Side-chain swaps in a minibinder against a Balneolaceae response regulator

A binder at this site must cover exposed hydrophobic side chains while accommodating the charges around them, with lysine and arginine along one helix and a cluster of aspartates in the adjoining loops. The target is a response regulator from Balneolaceae, possibly a single domain of it, and the binder is a 77-residue minibinder with three helices. All structures and binding outcomes here are predicted, not measured.

Target sequence: MNVLIIEDDKVLALLLSKMVERLDYHVLGTYAKGSDAIDKAQELTPDLVLMDIMLEDDIDGIEATIEFQKNNKTSKVIYITGNSDSYNRERANSTEYVDYLVKPISLDDLKKSIQKIN

Starting binder sequence: MTKKELEMWLMREELAGMSKAEIRATLLDWKASVGRYEKRKIRKWAKSPGGSIETLKNIIRRFGIVDEAINELLAEV

Predicted starting complex, target first:
């Protein structure tokens, strides 16, 4: 399983990358911007995108997901975010996603969410 | 294992093989980086239509755990 990580905090991105590798999955890369999420989801065609909502540029993770899903129907999305409010949860429901995880997450939380893909 | 303990374990894996001076410099850089990201996240939260108190608590808790993990590792150096 090839995993793309979209997270604008470099320490959190590093920790998440190590969690993914601990589960024996491959990290294709980590990116901080919604614009990068769009470009890389199309270029790299990951099996899974771990998507934060608040990102470094003006494109948030939900907007990025809406955009890349226009032409990519195969990459799965798990949102991993501090945002637990109904506004963002309702916006996320306009996208195809496997799970919506509120930070901080455990290794078991991530494992269980990935298991939902099958 | 707690979320802090998991993060400390993962951090130790990244720091493995570094000298004490390198470990300290890396941890101080991470601490500064996390602090800047926390401030940026709070600013974005304050401007967001989704700016709930629960989301603010999640932001503070998330960065608090990683900051505590860094502080504990710094105390070991």

In the starting model, binder helix 1 lies along target L15, K18 and R22. Helix 2 runs from target V11 toward the acidic D8 and D52, and helix 3 meets the target loops around G82 and P104. Every swap is in the binder, and each candidate is compared with the baseline, the best design up to that point.

Candidate 1 combines Y37T in helix 2 with G50H in the following loop, and it outperforms the start in silico. The smaller T37 stays against target D9. H50 rests on target Y87, which the glycine only grazes, and replaces binder P49 as its partner. Better coverage of that ring may contribute, although neither swap is tested alone. Both enter the baseline.

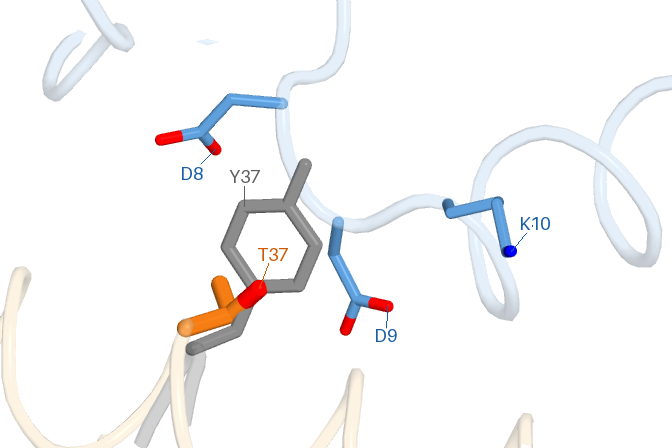
Y37T beside target D8, D9 and K10, with the old side chain in gray, the new one in orange and target residues in blue. Here and below, any dashes link polar atoms that lie close in one sampled model; the discussion ignores those that don't recur across predictions.

Candidate 2 carries K3I, E7L and L10W, all in helix 1, and is computed to be strongly unfavorable. I3 still touches target P104 but cannot make the lysine's hydrogen bond to its backbone. L7 remains on target L15, and W10 extends to target M19. Meanwhile, binder M11 leaves target L15 and binder E13 loses its salt bridge to target R22, suggesting that the more hydrophobic helix sits less well. The baseline stands.

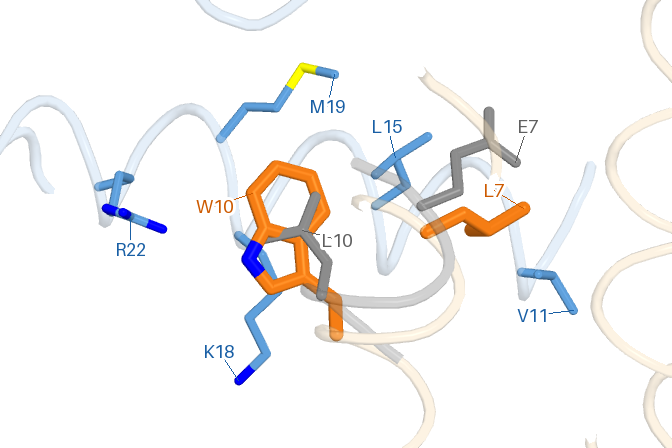
L10W and E7L near target L15, K18, M19 and R22.

Candidate 3, L10W alone, underperforms by a wide margin in silico. The leucine lies against target L15 and K18, and the tryptophan adds target M19 and R22. However, binder E7 loses target L15, and binder K3 loses its hydrogen bond to target P104. The large indole probably gains its contacts by displacing its neighbors, so L10 stays.

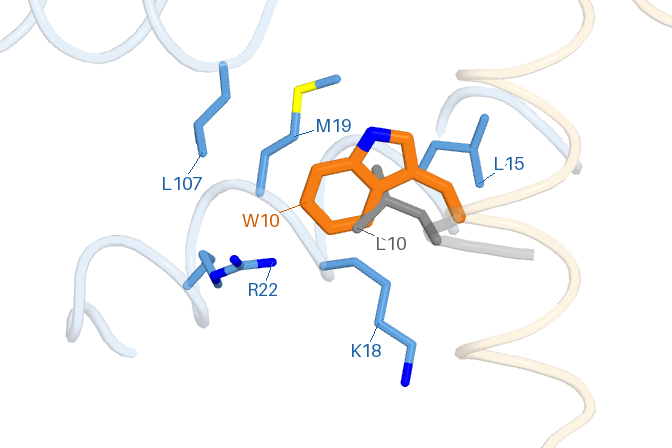
L10W with target L15, K18, M19, R22 and L107.

Candidate 4 makes the helix 1 swap E13L, which is expected to help. The glutamate forms salt bridges with target K18 and R22, whereas the leucine finds no consistent partner. Far from the swap, binder S52 gains hydrogen bonds to target D85. The local contacts do not explain the improvement, but the salt bridges appear dispensable. L13 is carried forward.

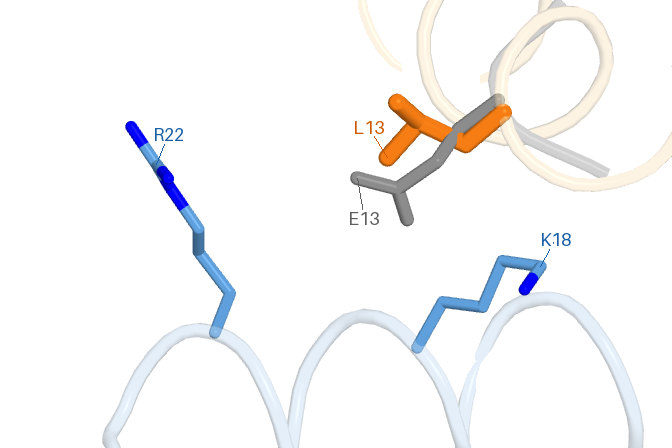
E13L opposite target K18 and R22.

With E7Y in helix 1, candidate 5 is computed to be highly unfavorable. The tyrosine keeps the glutamate's contact with target L15 and also reaches target M19, while binder K3 loses its hydrogen bond to the backbone of target P104. As at position 10, an aromatic ring may be too bulky for this face of the helix. The swap is dropped.

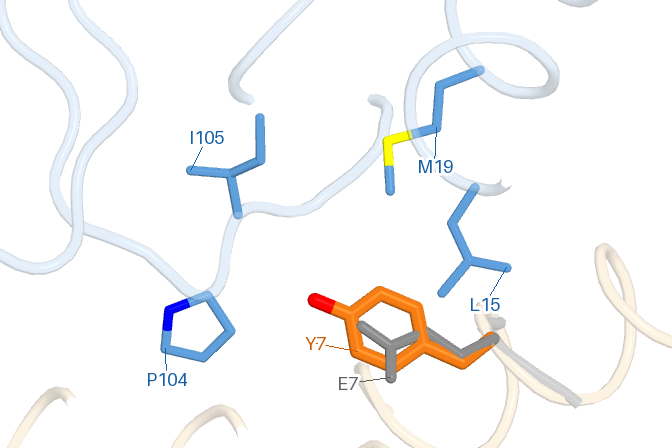
E7Y among target L15, M19, P104 and I105.

Candidate 6 pairs the loop swap S52N with N58H in helix 3 and is expected to hurt binding considerably. N52 touches target D85 without the serine's hydrogen bonds. H58 stays against target G82 and V102 but lacks the asparagine's hydrogen bonds to target S84 and the G82 backbone. Covering polar groups without bonding to them is usually costly, which could apply to either swap. Neither is kept.

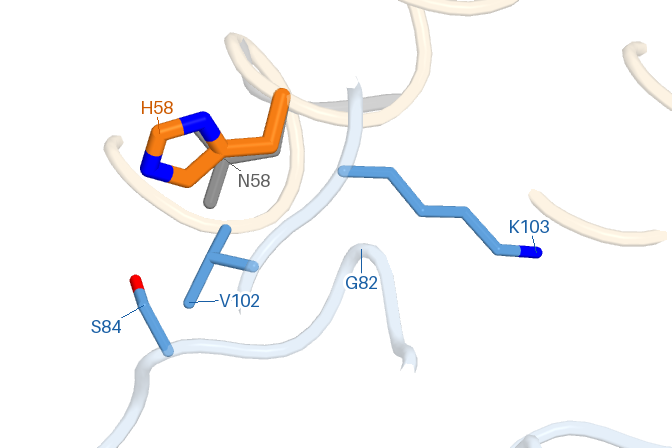
N58H beside target G82, S84, V102 and K103.

Candidate 7 brings together W9M and L13E in helix 1 and R62T in helix 3, and it outperforms the baseline in silico. M9 takes over the tryptophan's contact with target R22, and the restored E13 forms a salt bridge with the same arginine. T62 keeps target L12 and K103 but gives up P104. Removing a positive charge beside target K103 may help, although the swaps cannot be credited separately. All three pass into the baseline.

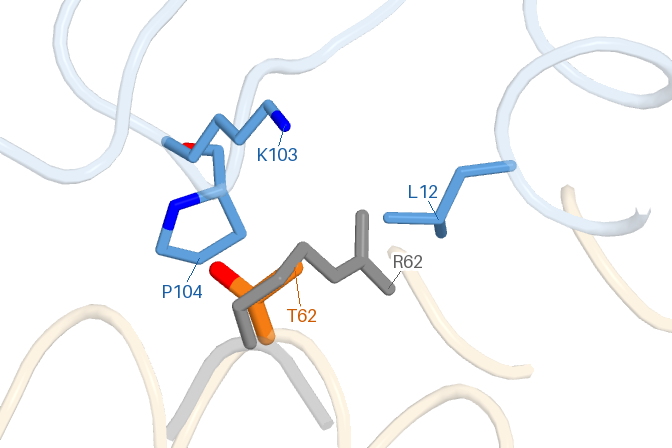
R62T next to target L12, K103 and P104.

In candidate 8, the helix 2 swap K41S is computed to be roughly neutral. The lysine forms salt bridges with target D8 and D52 and a hydrogen bond to the backbone of target M54, while the serine scarcely reaches this pocket. The lysine also sits near target K103, so repulsion and the cost of shedding water may offset its attractions. The baseline keeps K41.

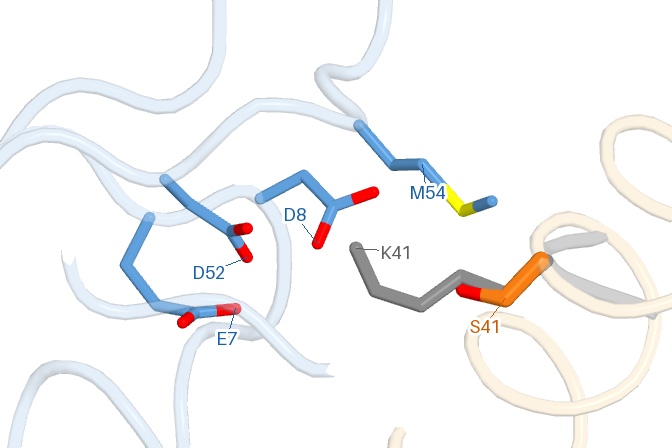
K41S facing target E7, D8, D52 and M54.

Candidate 9, with W30F and K41I in helix 2, underperforms severely in silico. In the baseline, W30 covers target V11 and L14, and K41 reaches the acidic pocket. The variant cannot be placed reliably on the target, so its contacts are unknown. Since serine is tolerated at 41, the smaller ring at 30 or a branched hydrophobe among the aspartates is a likelier cause than the lost charge alone. Both swaps are discarded.

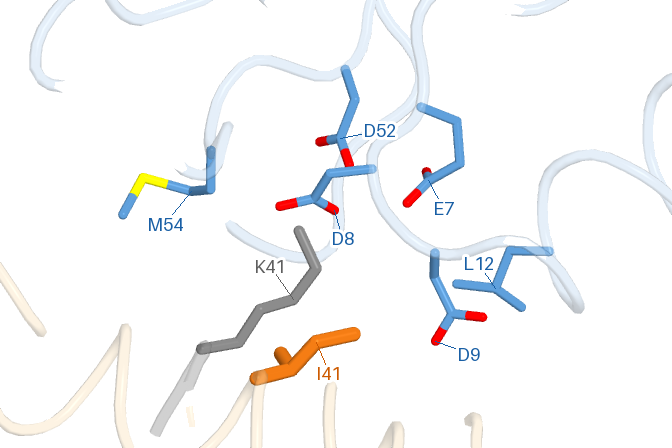
K41I with target D8, D9, L12, D52 and M54.

Candidate 10 introduces E13W in helix 1, K41Y in helix 2 and H50W in the loop, a set computed to be very unfavorable. Large aromatics replace the partners of target R22, the acidic pocket and target Y87, respectively. Crowding is plausible, but the prediction yields no dependable arrangement from which to assign a cause. The baseline is unchanged.

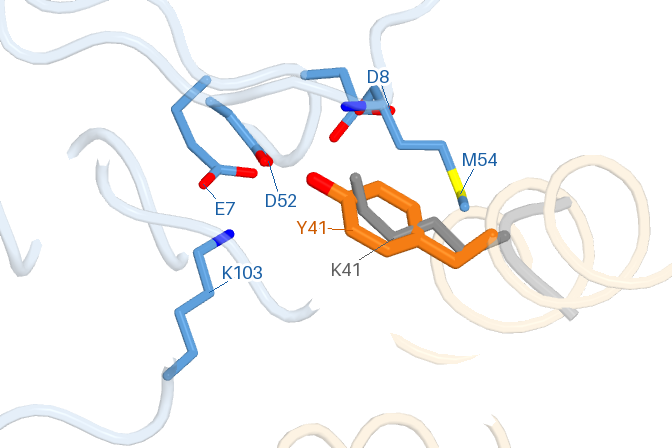
K41Y near target D8, D52, M54 and K103, with the variant laid onto the baseline's pose.

Candidate 11 combines E7K and E13Q in helix 1 with I59M in helix 3, and it performs about level with the baseline in silico. K7 touches target L15 as the glutamate does, suggesting that a slender chain matters more there than its charge. Q13 gives up the salt bridge to target R22, while M59 settles against target M54, which the isoleucine only brushes. Small gains and losses may cancel, and none of the swaps is adopted.

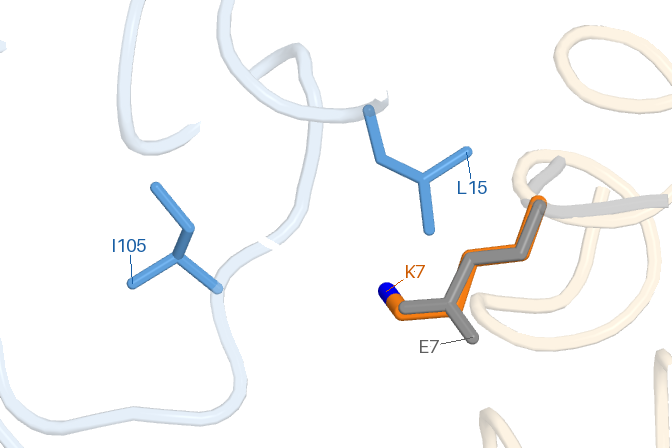
E7K alongside target L15 and I105.

Candidate 12 places one swap in each helix, E14R, S33V and T55G, and is expected to hurt. R14 still lies against target L14 and K18 but cannot form the glutamate's salt bridge with that lysine. Binder position 33 shifts from target K10 to V11. G55 loses the threonine's contact with target N83 and its hydrogen bond to the S84 backbone, and glycine may also loosen the helix. Any of these could contribute, and the baseline holds.

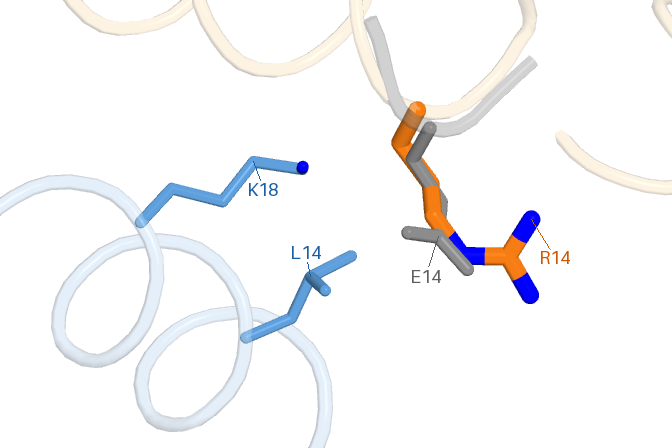
E14R beside target L14 and K18.

V34E in helix 2 and T55Y in helix 3 make up candidate 13, which underperforms in silico. E34 keeps the valine's contact with target V11 but brings a negative charge close to target D9. Y55 spreads over target M54, G82 and N83 without the hydrogen bond to S84. The added contact seems not to repay the repulsion, the lost bond or both, and the pair is set aside.

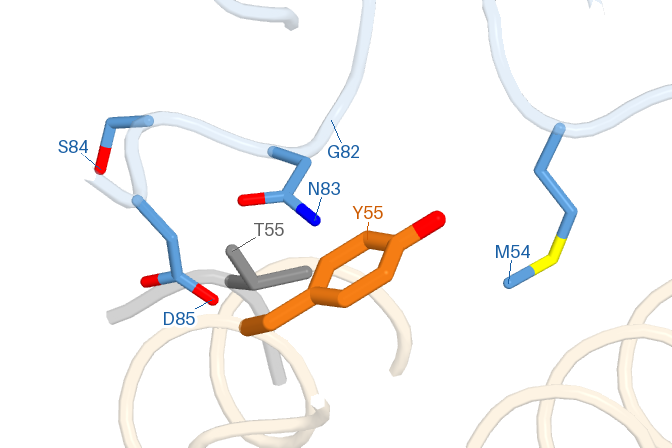
T55Y among target M54, G82, N83, S84 and D85.

Candidate 14 carries L6E in helix 1 and V34S in helix 2 and is expected to make little difference. Binder position 6 moves from target M19 to S106 and L107, forming a hydrogen bond to the L107 backbone. Position 34 exchanges target V11 for a hydrogen bond to target D9. Together these polar contacts seem worth about as much as the hydrophobic ones they replace. The baseline is retained.

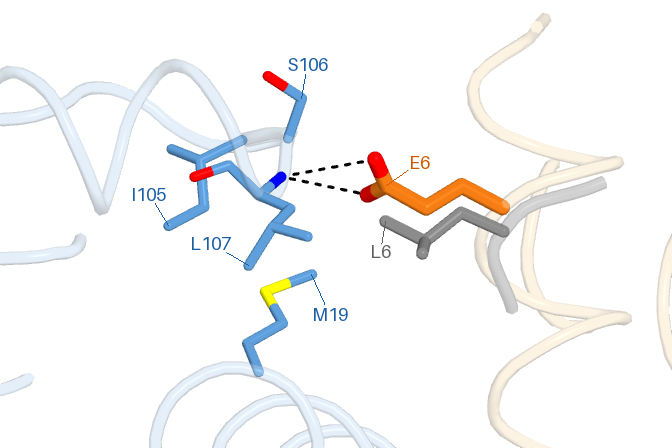
L6E near target M19, I105, S106 and L107.

Candidate 15 alters helix 2 with V34R, T37K and K41N and is computed to be strongly unfavorable. R34 gains a salt bridge to target D9, and K37 gains one to target D8 while losing the threonine's hydrogen bond to D9. N41 touches target M54 but makes none of the lysine's polar bonds. The contacts do not readily explain so large a drop, though more positive charge may strain an already basic helix. The swaps are not kept.

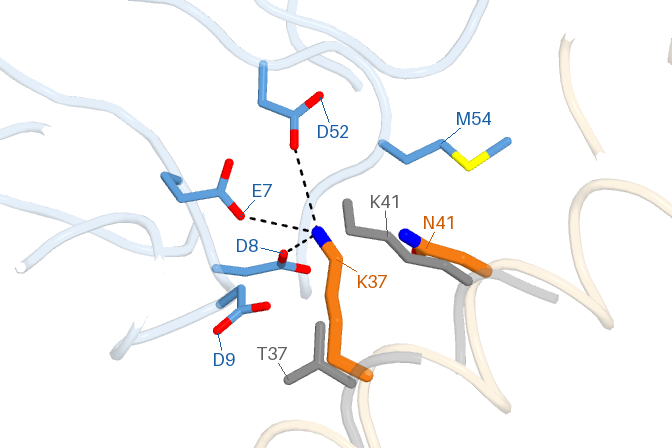
T37K and K41N facing target D8, D9, D52 and M54.

Candidate 16, with D29W in helix 2 and N58V and R61W in helix 3, underperforms the baseline in silico. W29 leans on target K10 where the aspartate forms a salt bridge. V58 touches target G82, V102 and K103 but cannot make the asparagine's hydrogen bonds, and W61 meets target P104 as the arginine does. The lost polar bonds are a plausible cause, and the baseline remains.

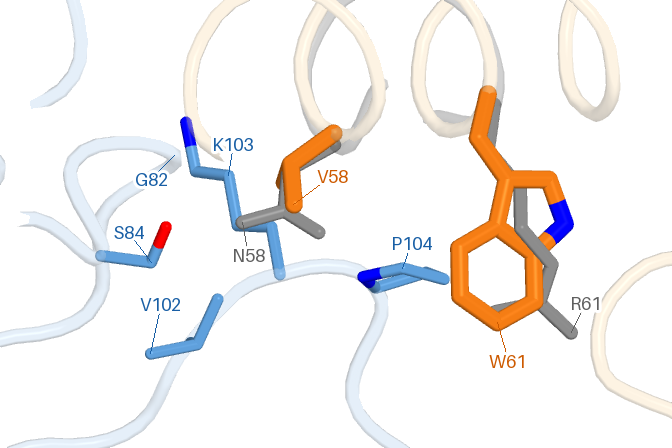
N58V and R61W with target G82, S84, V102, K103 and P104.

The best design overall is candidate 7, which far outperforms the start in silico and has a confidently predicted interface. It differs from the start by W9M, Y37T, G50H and R62T, with position 13 back at glutamate.

Final binder sequence: MTKKELEMMLMREELAGMSKAEIRATLLDWKASVGRTEKRKIRKWAKSPHGSIETLKNIIRTFGIVDEAINELLAEV

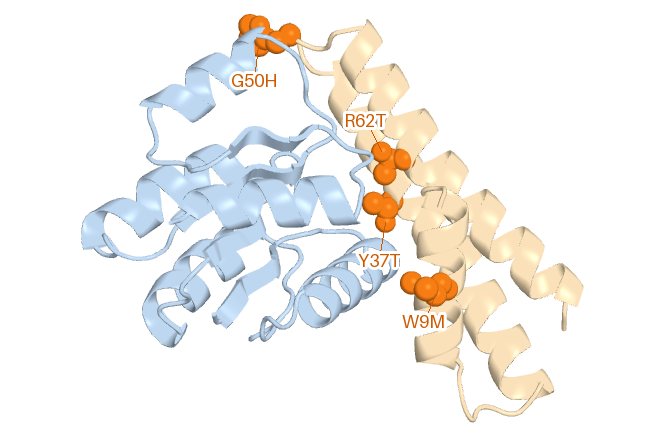
The whole final complex, with the target in pale blue, the binder in pale orange and the side chains that differ from the start as orange spheres.

The predictions favor a binder that covers the target's V11, L14 and L15 with hydrophobic side chains, here binder L10, M11 and W30. Binder position 10 prefers leucine to tryptophan, and position 7 accepts a slender chain of either charge but not tyrosine. These two aromatic penalties rest on single swaps and are the clearest limits. Threonines at 37 and 62, methionine at 9 and histidine at 50 are favored only as members of combined swaps.

Around that patch, the predictions favor compact hydrogen-bonding residues, binder T55 and N58, against the target loop from G82 to S84, and acidic binder E14 and D29 opposite target K18 and K10. Every candidate that replaces one of these fares worse, though always alongside other swaps. Binder positions 13 and 41 can each give up their salt bridges at no computed cost, yet candidates with isoleucine, tyrosine or asparagine at 41 do poorly. The changes to avoid are aromatic bulk against target L15 and, more tentatively, an acid beside target D9, extra positive charge on helix 2, and hydrophobic contact gained at the expense of the hydrogen bonds from helix 3.